# Minibinder mutations against an Eggerthella LysR substrate-binding domain

The binder covers a largely hydrophobic surface of helices, strands and loops on its target, a LysR substrate-binding domain-containing protein from Eggerthella. The starting minibinder has 80 residues in four helices.

Target: MALCLPPFYNFDQTCRRIAAMAQRITNASVTVSLAPSGKGLNGLHVGRFDALLTLGAVSHPSVDCVPVGAVPLGVFMAKDHPCVARDEVRLDDLKTYPVLTSEGFELFNDVVVSTYRKRGVDIACSPMTSQEIDRFLRERLGLVLAVGIPALGGMLPGATMRLMRPEDGLPIAICLVTAKGAKRPEYRALEGTLASGLKALAGEAFE

Starting binder: SDIEELLDELFELVEGDPRGLAILLIFLFFFILFRSQFFSDDEDNEGSVKFLQRMVDFIRKNPDDPEAIREYFRRLFRDR

Co-folded model of the target and the binder:
């Protein structure tokens, strides 16, 4: 089974370990590749990949897209940002302060940008260095939209994360994507295991 | 790198537990996504290293307690 994951973390040994983990789950030989979602979908179409794991749903007549769970949207900010005073970020906060998301993950960015622009948020989606992002957070009171895992907020010094309040939020689906009609028992084993793991971590997100 | 070594330790610590493997795979997916927004692939930063080291230390202290490991990961999503 050729599995494609989203890019941006390219440690060859890590990919081999993920493949070994997936082999234990599926009882099938697994190889892992990293590619942006557009290249992943093309690889699925040409038979280079058997399955994709995506952040964001894919709607295309040639694929089956199975949500295995969802994650909330998070807002990354400086520890002294005015929004830290509340436990949750509101839509009005996104209209008050500068808002950024990274271009690094296409499907995630497309869903987030289109959703919040329709809601009236002036959201920027441009490449920035780590130093530019740090200045954006500290000097411009900027807000960065990201995957909502609050504990990861501490990975940047002087920064923190808050979740969007539920009525203003956007749950981002995690999906296993295969060619239409190509689903085999090993794919269902991977689906079931990922869905069970997500349910154990975040509670029920999907049926 | 220090991050690569810590990730290898995490894989070794959970490789015998199918549920632990699934949880770690999902965590790794989010860890990769989060880092890609702020760091290059080759950057080790102190925050990432400390975060992974705490996770390794917790799993080592609780090697035969999959419920404690699951609760640790669940707390990562529940901040505050």
């Amino acid at each position: 089974m050729a599995l494609c994951l989203p890019p941006f973390y390219n440690f060859d040994q890590t990919c081999r370990r993920i493949a070994a983990m997936a082999q234990r789950i599926t009882n099938a030989s697994v190889t892992v590749s990293l590619a942006p979602s557009g290249k992943g979908l093309n690889g699925l179409h040409v038979g280079r990949f058997d399955a994709l794991l995506t952040l964001g749903a894919v709607s295309h007549p040639s694929v089956d897209c199975v949500p295995v769970g969802a994650v909330p949207l998070g807002v990354f900010m400086a520890k002294d940002h005015p929004c830290v005073a509340r436990d949750e970020v509101r839509l009005d906060d996104l209209k008050t302060y500068p808002v950024l998301t990274s271009e690094g993950f296409e499907l995630f960015n497309d869903v987030v940008v289109s959703t919040y622009r329709k809601r009236g948020v002036d959201i920027a989606c441009s490449p920035m260095t780590s130093q530019e992002i740090d200045r954006f957070l500290r000097e411009r009171l900027g807000l960065v939209l990201a995957v909502g895992i609050p504990a990861l907020g501490g990975m940047l010094p002087g920064a923190t994360m808050r979740l969007m309040r539920p009525e203003d939020g956007l749950p981002i689906a995690i999906c296993l994507v295969t060619a239409k009609g190509a689903k085999r028992p090993e794919y269902r084993a991977l689906e079931g295991t990922l869905a069970s793991g997500l349910k154990a971590l975040a509670g029920e997100a999907f049926e | 790198s220090d991050i690569e070594e810590l990730l290898d330790e995490l894989f070794e610590l959970v490789e015998g537990d199918p549920r632990g493997l699934a949880i770690l795979l999902i965590f790794l997916f989010f860890f990769i996504l989060f880092r890609s927004q702020f760091f290059s692939d080759d950057e080790d930063n102190e925050g990432s290293v400390k975060f992974l080291q705490r996770m390794v230390d917790f799993i080592r202290k609780n090697p035969d307690d999959p419920e404690a490991i699951r609760e640790y990961f669940r707390r990562l999503f529940r901040d505050r």

All structures and effects on binding here are computed predictions, not laboratory measurements. Each variant is made from the working design, the best so far, and compared with it. Mutated positions belong to the binder, and the residues they contact belong to the target.

## L to Q at position 28, F to W at position 30

Problem: Binder L28 has no stable partner, while F30 lies against V71, V147, I149 and I174. What does replacing both do?

Solution: Predicted affinity is unchanged, and the working design stays. Q28 reaches F8. W30 keeps I149 and trades the rest for L152, perhaps because its larger ring sits differently.

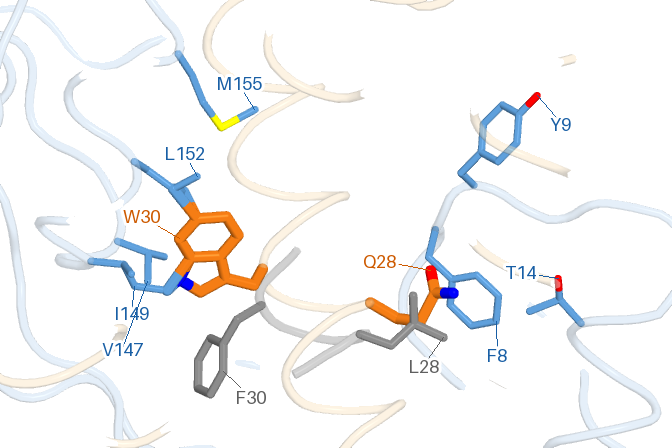
F to W at position 30 and L to Q at position 28 near F8, I149 and L152, with old side chains gray, new ones orange and target residues blue. Only one of the repeated predictions is pictured each time, with dashes for its possible hydrogen bonds; the discussion ignores those that don't recur across predictions.

## E to Y at position 12, F to M at position 29, R to A at position 74

Problem: Binder E12 lacks steady contacts, F29 meets P6, L53, L55 and I174, and R74 touches L201 and hydrogen-bonds to A200's backbone. How does this variant fare?

Solution: The modelled interface holds level, so nothing is kept. Y12 finds no partner, M29 retains only L53, and A74 only L201. The arginine's hydrogen bond appears dispensable.

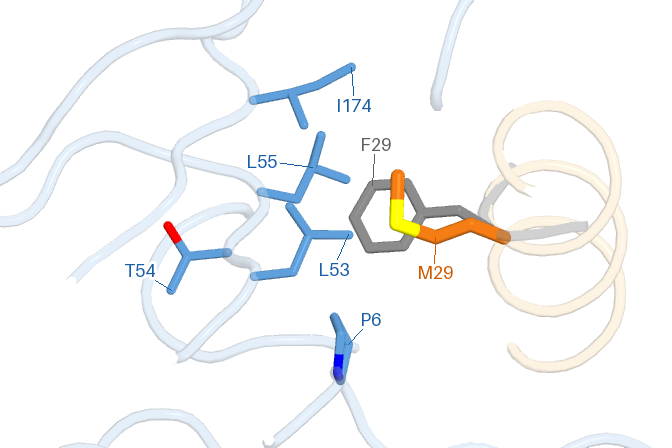
F to M at position 29, with target P6, L53, L55 and I174.

## L to A at position 7, F to Y at position 34, F to V at position 38

Problem: Binder L7 grazes T14, F34 contacts F76, L152, M155 and M161, and F38 contacts F76, I133, V144 and L156. What follows from changing them?

Solution: The predicted effect is neutral, and the variant is dropped. A7 still grazes T14. Y34 adds a hydrogen bond to L152's backbone while V38 keeps only F76, so gain and loss may cancel.

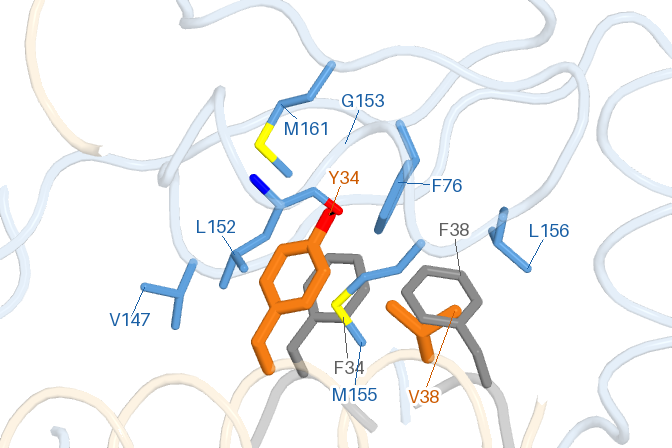
F to Y at position 34 and F to V at position 38, with target F76, L152 and L156.

## I to L at position 23, F to I at position 30, F to L at position 73

Problem: Binder I23 and F73 touch L201, and F30 sits among V71, V147, I149 and I174. How do these aliphatic replacements compare?

Solution: Predicted affinity hardly moves, and none is retained. Both leucines hold L201, L23 adds G197, and I30 loses only V147. Preserved hydrophobic character probably explains the tolerance.

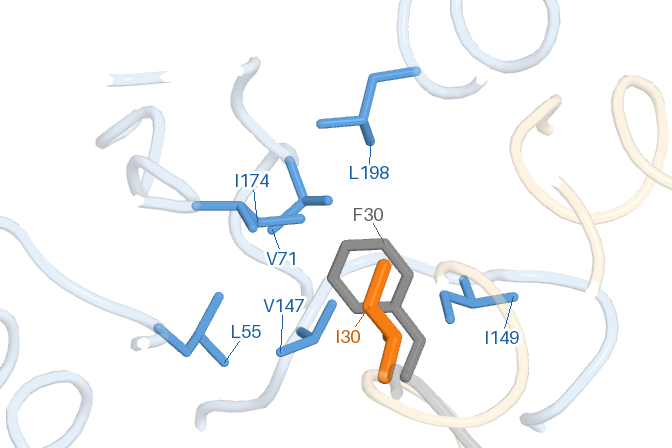
F to I at position 30, with target V71, V147, I149 and I174.

## D to M at position 8, L to Y at position 21

Problem: Binder D8 forms a salt bridge with R17 and a hydrogen bond with Q13, while L21 touches R24. What happens without them?

Solution: Binding is about as likely, by the model, so the working design stands. M8 lies along Q13, T14 and R17, and Y21 adds M21. Packing may offset the lost polar bonds.

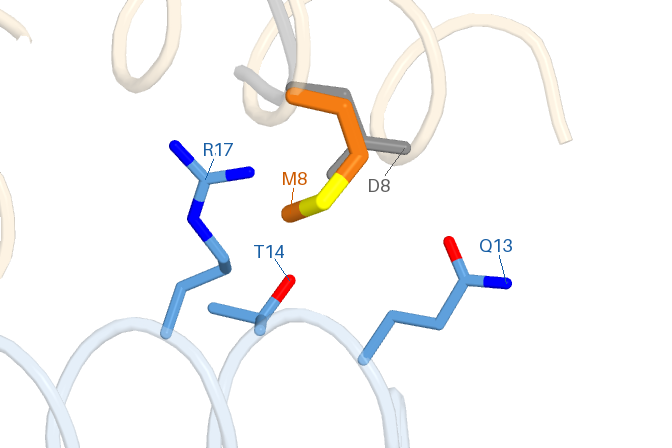
D to M at position 8, with target Q13, T14 and R17.

## I to M at position 23, F to Y at position 34, G to F at position 47

Problem: Binder I23 touches L201, F34 meets F76, L152, M155 and M161, and G47 skims G154 and M155. What is the combined effect?

Solution: Predicted affinity rises, making this the working design. M23 adds A200, Y34 hydrogen-bonds to the backbones of V147 and I149, and F47 covers L152, G154 and M155. Filling space and satisfying backbone groups could both help, but no mutation is isolated, and Y34 also appears in an earlier neutral variant.

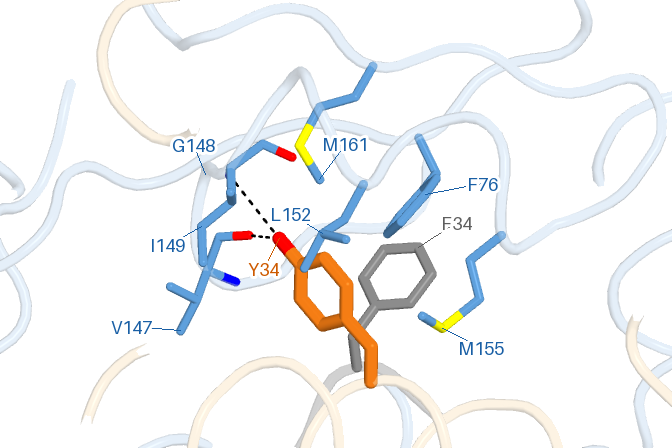
F to Y at position 34, with target F76, V147, I149 and L152.

## E to K at position 5, R to V at position 80

Problem: Binder E5 has no lasting contact, and R80 only brushes E88 and P150. Does changing them matter?

Solution: The predicted effect is negative, and both are discarded. Neither new residue engages the target, so contacts do little to explain the loss.

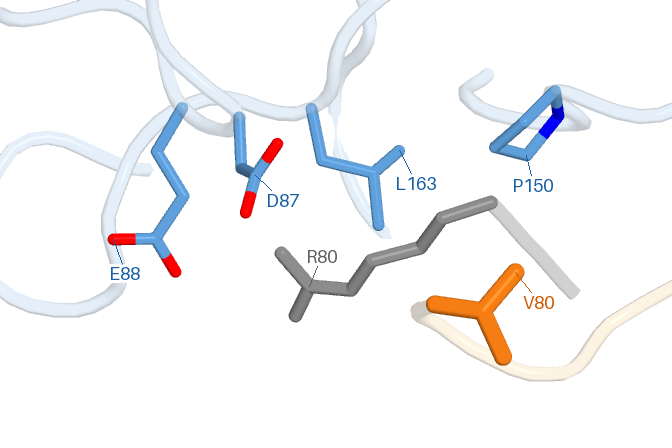
R to V at position 80, with target D87, E88 and P150.

## E to T at position 4, F to V at position 29, F to S at position 38

Problem: Binder E4 contacts Q13 and R17, F29 meets P6, F8 and L53, and F38 meets F76, I133, V144 and L156. What do smaller residues do?

Solution: The modelled interface deteriorates, and the variant is set aside. T4 keeps Q13, V29 loses its partners, and S38 merely grazes S130. Vacating both hydrophobic sites probably costs more than the earlier, milder M29 and V38 replacements.

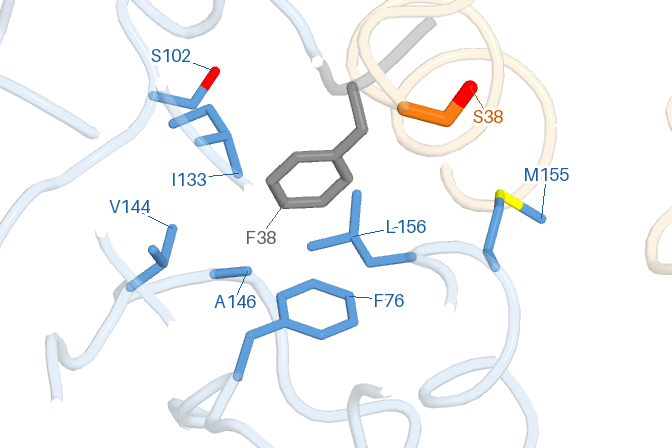
F to S at position 38, with target F76, I133, V144 and L156.

## S to A at position 48, F to E at position 51, F to Y at position 73

Problem: Binder S48 brushes M155, F51 covers A151 and L152, and F73 touches L201. How does the model respond?

Solution: Predicted affinity is lower, so none carries forward. The binder shifts, A48 and Y73 keep their predecessors' partners, and E51 loses A151. A charge against nonpolar L152 is a plausible cause.

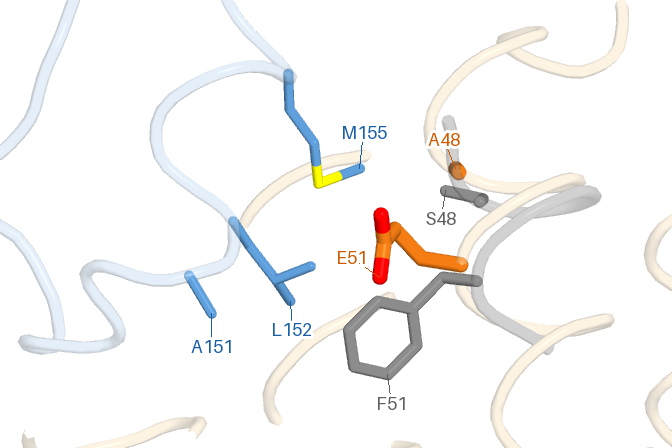
F to E at position 51 and S to A at position 48, with target A151, L152 and M155.

## I to V at position 26, F to L at position 30

Problem: Binder I26 rests on L194, G197, L198 and L201, and F30 on V71, V147, I149 and I174. What does trimming them do?

Solution: Predicted affinity stays level, and the working design remains. V26 makes only glancing contact and L30 loses V147, suggesting this patch tolerates smaller hydrophobic residues.

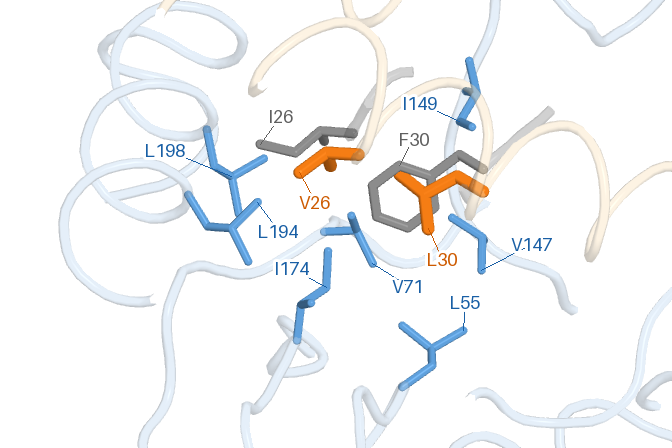
F to L at position 30 and I to V at position 26, with target V71, I174 and L198.

## L to H at position 25, F to Y at position 38

Problem: Binder L25 touches I18 and M21, while F38 contacts F76, I133, V144 and L156. How do polar rings fare here?

Solution: The modelled interface improves, and both are adopted. The binder repositions, with H25 on M21 and Y38 against F76, S102, V144 and A146. Y38's hydrogen bond to L145's backbone may help, though the pair's effects cannot be separated.

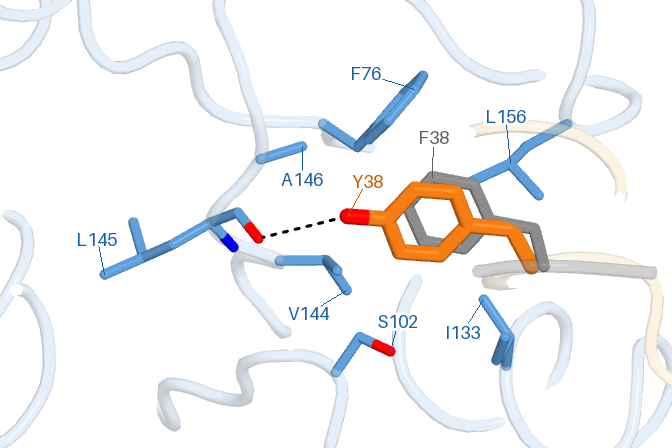
F to Y at position 38, with target F76, S102, L145 and A146.

## N to F at position 45, F to G at position 47, R to Y at position 78

Problem: Binder N45 hydrogen-bonds to M155's backbone, F47 covers L152, G154 and M155, and R78 skims G203 and E204. What results?

Solution: The variant is far less likely to bind, by the model, and is dropped. The pose changes and Y78 reaches P72, L201 and A202, but F45 and G47 have no stable partners. Releasing the loop around M155 may be responsible.

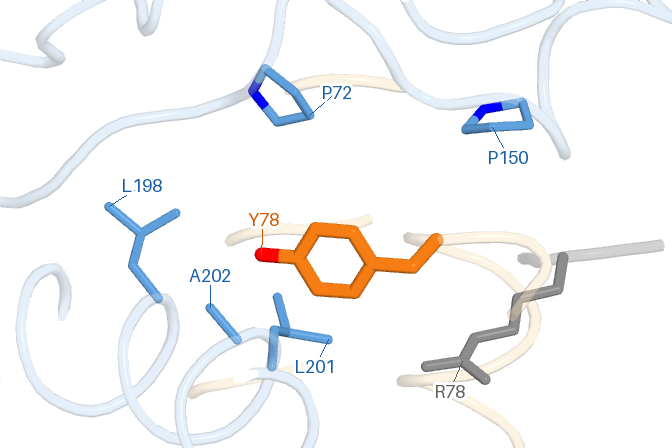
R to Y at position 78, with target P72, L201 and A202 and the old binder overlaid on the new pose.

## I to Q at position 32, R to D at position 35, R to T at position 78

Problem: Binder I32 meets F8 and T14, R35 grazes N10 and M155, and R78 grazes G203 and E204. Where does this variant land?

Solution: Predicted affinity is higher, giving a new working design. Q32 keeps both partners and hydrogen-bonds to T14, D35 brushes M155, and T78 touches A202. Glutamine may suit this partly polar edge, though credit could lie with any of the mutations.

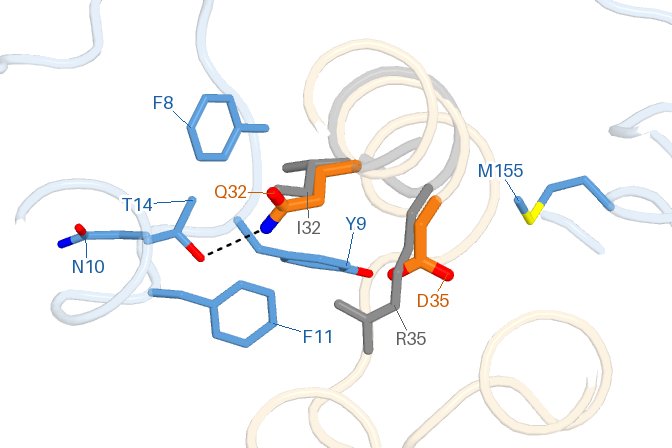
I to Q at position 32 and R to D at position 35, with target F8, N10 and T14.

## S to G at position 36, Q to E at position 37

Problem: Binder S36 touches F8 and Y9, while Q37 hydrogen-bonds to S102 and contacts G104 and F105. What does replacing them do?

Solution: The predicted effect is negligible, and neither is kept. G36 only skims Y9, but E37 preserves the S102 bond and F105 contact, which may suffice.

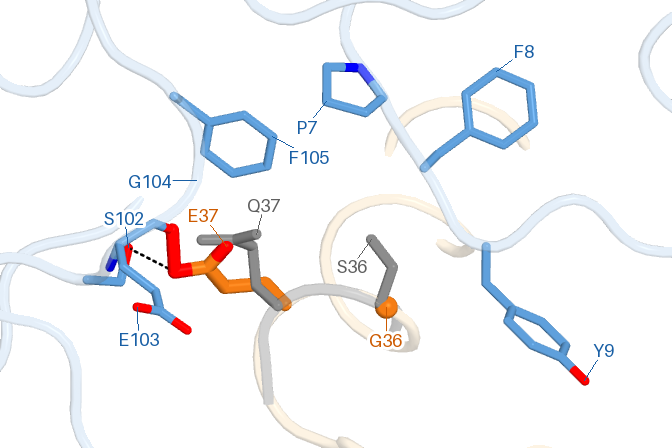
Q to E at position 37 and S to G at position 36, with target Y9, S102 and F105.

## F to H at position 31, S to R at position 40

Problem: Binder F31 lies on L152 and M155, and S40 brushes Y9. How does this pair of mutations compare?

Solution: The modelled interface is comparable, so the working design stays. R40 finds no partner, while H31 keeps both contacts, suggesting a more polar ring serves equally well.

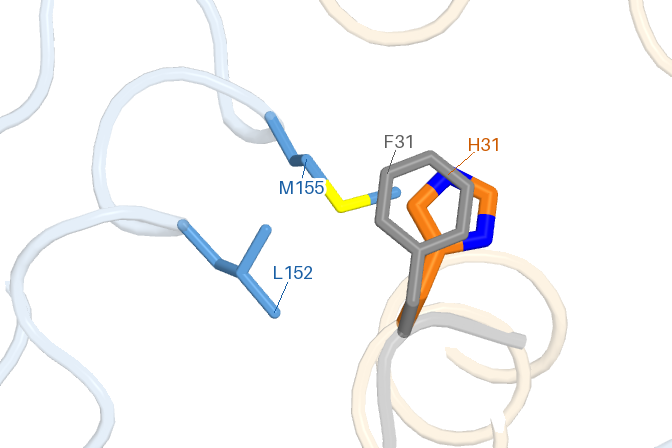
F to H at position 31, with target L152 and M155.

## S to G at position 36, Q to E at position 37, D to S at position 44

Problem: Binder S36 meets F8 and Y9, Q37 meets S102, G104 and F105, and D44 has no steady partner. What if all three change?

Solution: Predicted affinity holds steady, and nothing carries forward. G36 and E37 behave as before. S44 hydrogen-bonds to M155's backbone, apparently with little benefit here.

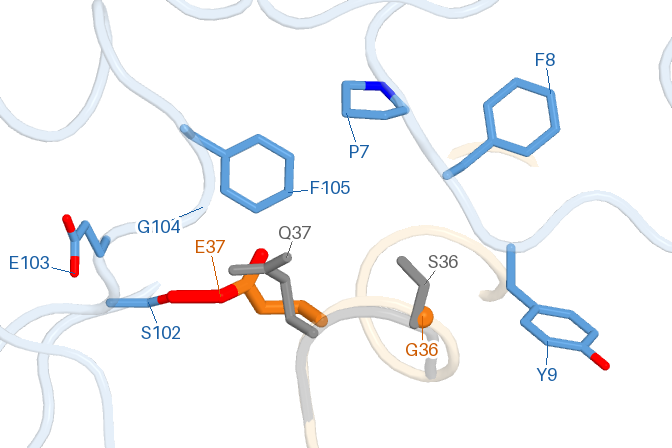
Q to E at position 37 and S to G at position 36, with target F8, S102 and G104.

## F to G at position 39, D to S at position 44

Problem: Binder F39, in a loop, touches M155, and D44 lacks stable contacts. What is this pairing's effect?

Solution: The predicted effect is positive, and this becomes the working design. G39 just grazes M155, S44 bonds to its backbone, and binder Q32 and D35 gain hydrogen bonds to N10. Since S44 brings no gain in the previous variant, glycine may matter, perhaps by letting the loop settle.

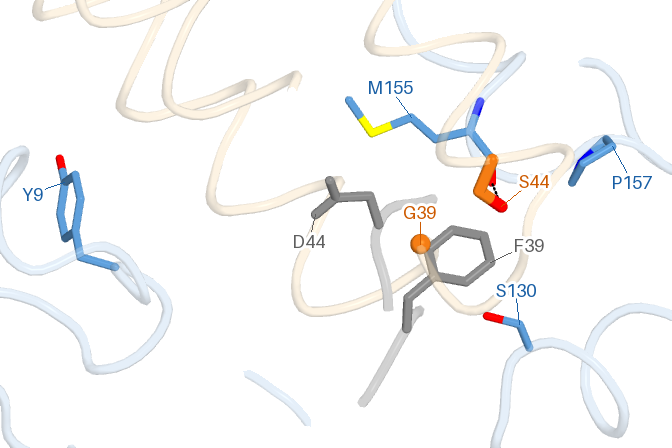
F to G at position 39 and D to S at position 44, with target Y9, M155 and P157.

## E to N at position 4, D to P at position 35, L to M at position 76

Problem: Binder E4 touches F11, D35 hydrogen-bonds to N10, and L76 skims A151. How do the replacements perform?

Solution: Predicted affinity falls sharply, and the variant is discarded. N4 bonds to D12's backbone, M76 makes only slight contact, and P35 touches Y9. The bonds from binder positions 32 and 35 to N10 vanish, and proline may distort the second helix.

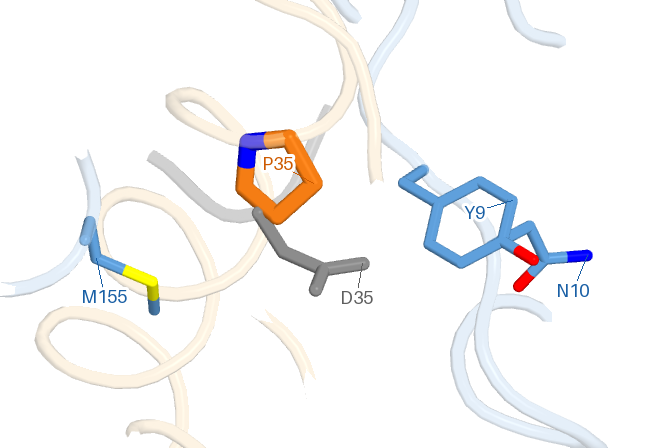
D to P at position 35, with target Y9, N10 and M155.

## The resulting design

The best design overall carries M23, H25, Q32, Y34, D35, Y38, G39, S44, F47 and T78. Its predicted affinity is far higher than the start's, and its interface is modelled confidently.

Final binder: SDIEELLDELFELVEGDPRGLAMLHIFLFFFQLYDSQYGSDDESNEFSVKFLQRMVDFIRKNPDDPEAIREYFRRLFTDR

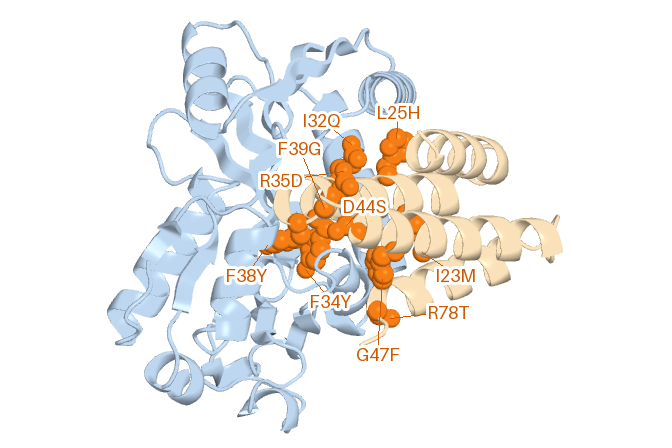
The final complex, with the target pale blue, the binder pale orange and side chains that differ from the start as orange spheres.

## What this target wants

The predictions favor a largely hydrophobic second helix, with nonpolar residues of adaptable size at binder positions 26 and 30 and a sizeable one at 29. Tyrosines suit positions 34 and 38 beside target F76, the former also bonding to the backbones of V147 and I149. Aromatic residues at binder positions 47 and 51 cover the target stretch from A151 to M155.

At the edges, the model favors polar residues at binder positions 32 and 35 near target N10, and glycine at 39 paired with serine at 44. It disfavors variants that put proline at 35, a charge at 51 or glycine back at 47, or that empty both 29 and 38. Because mutations arrive in groups, these individual preferences remain inferences.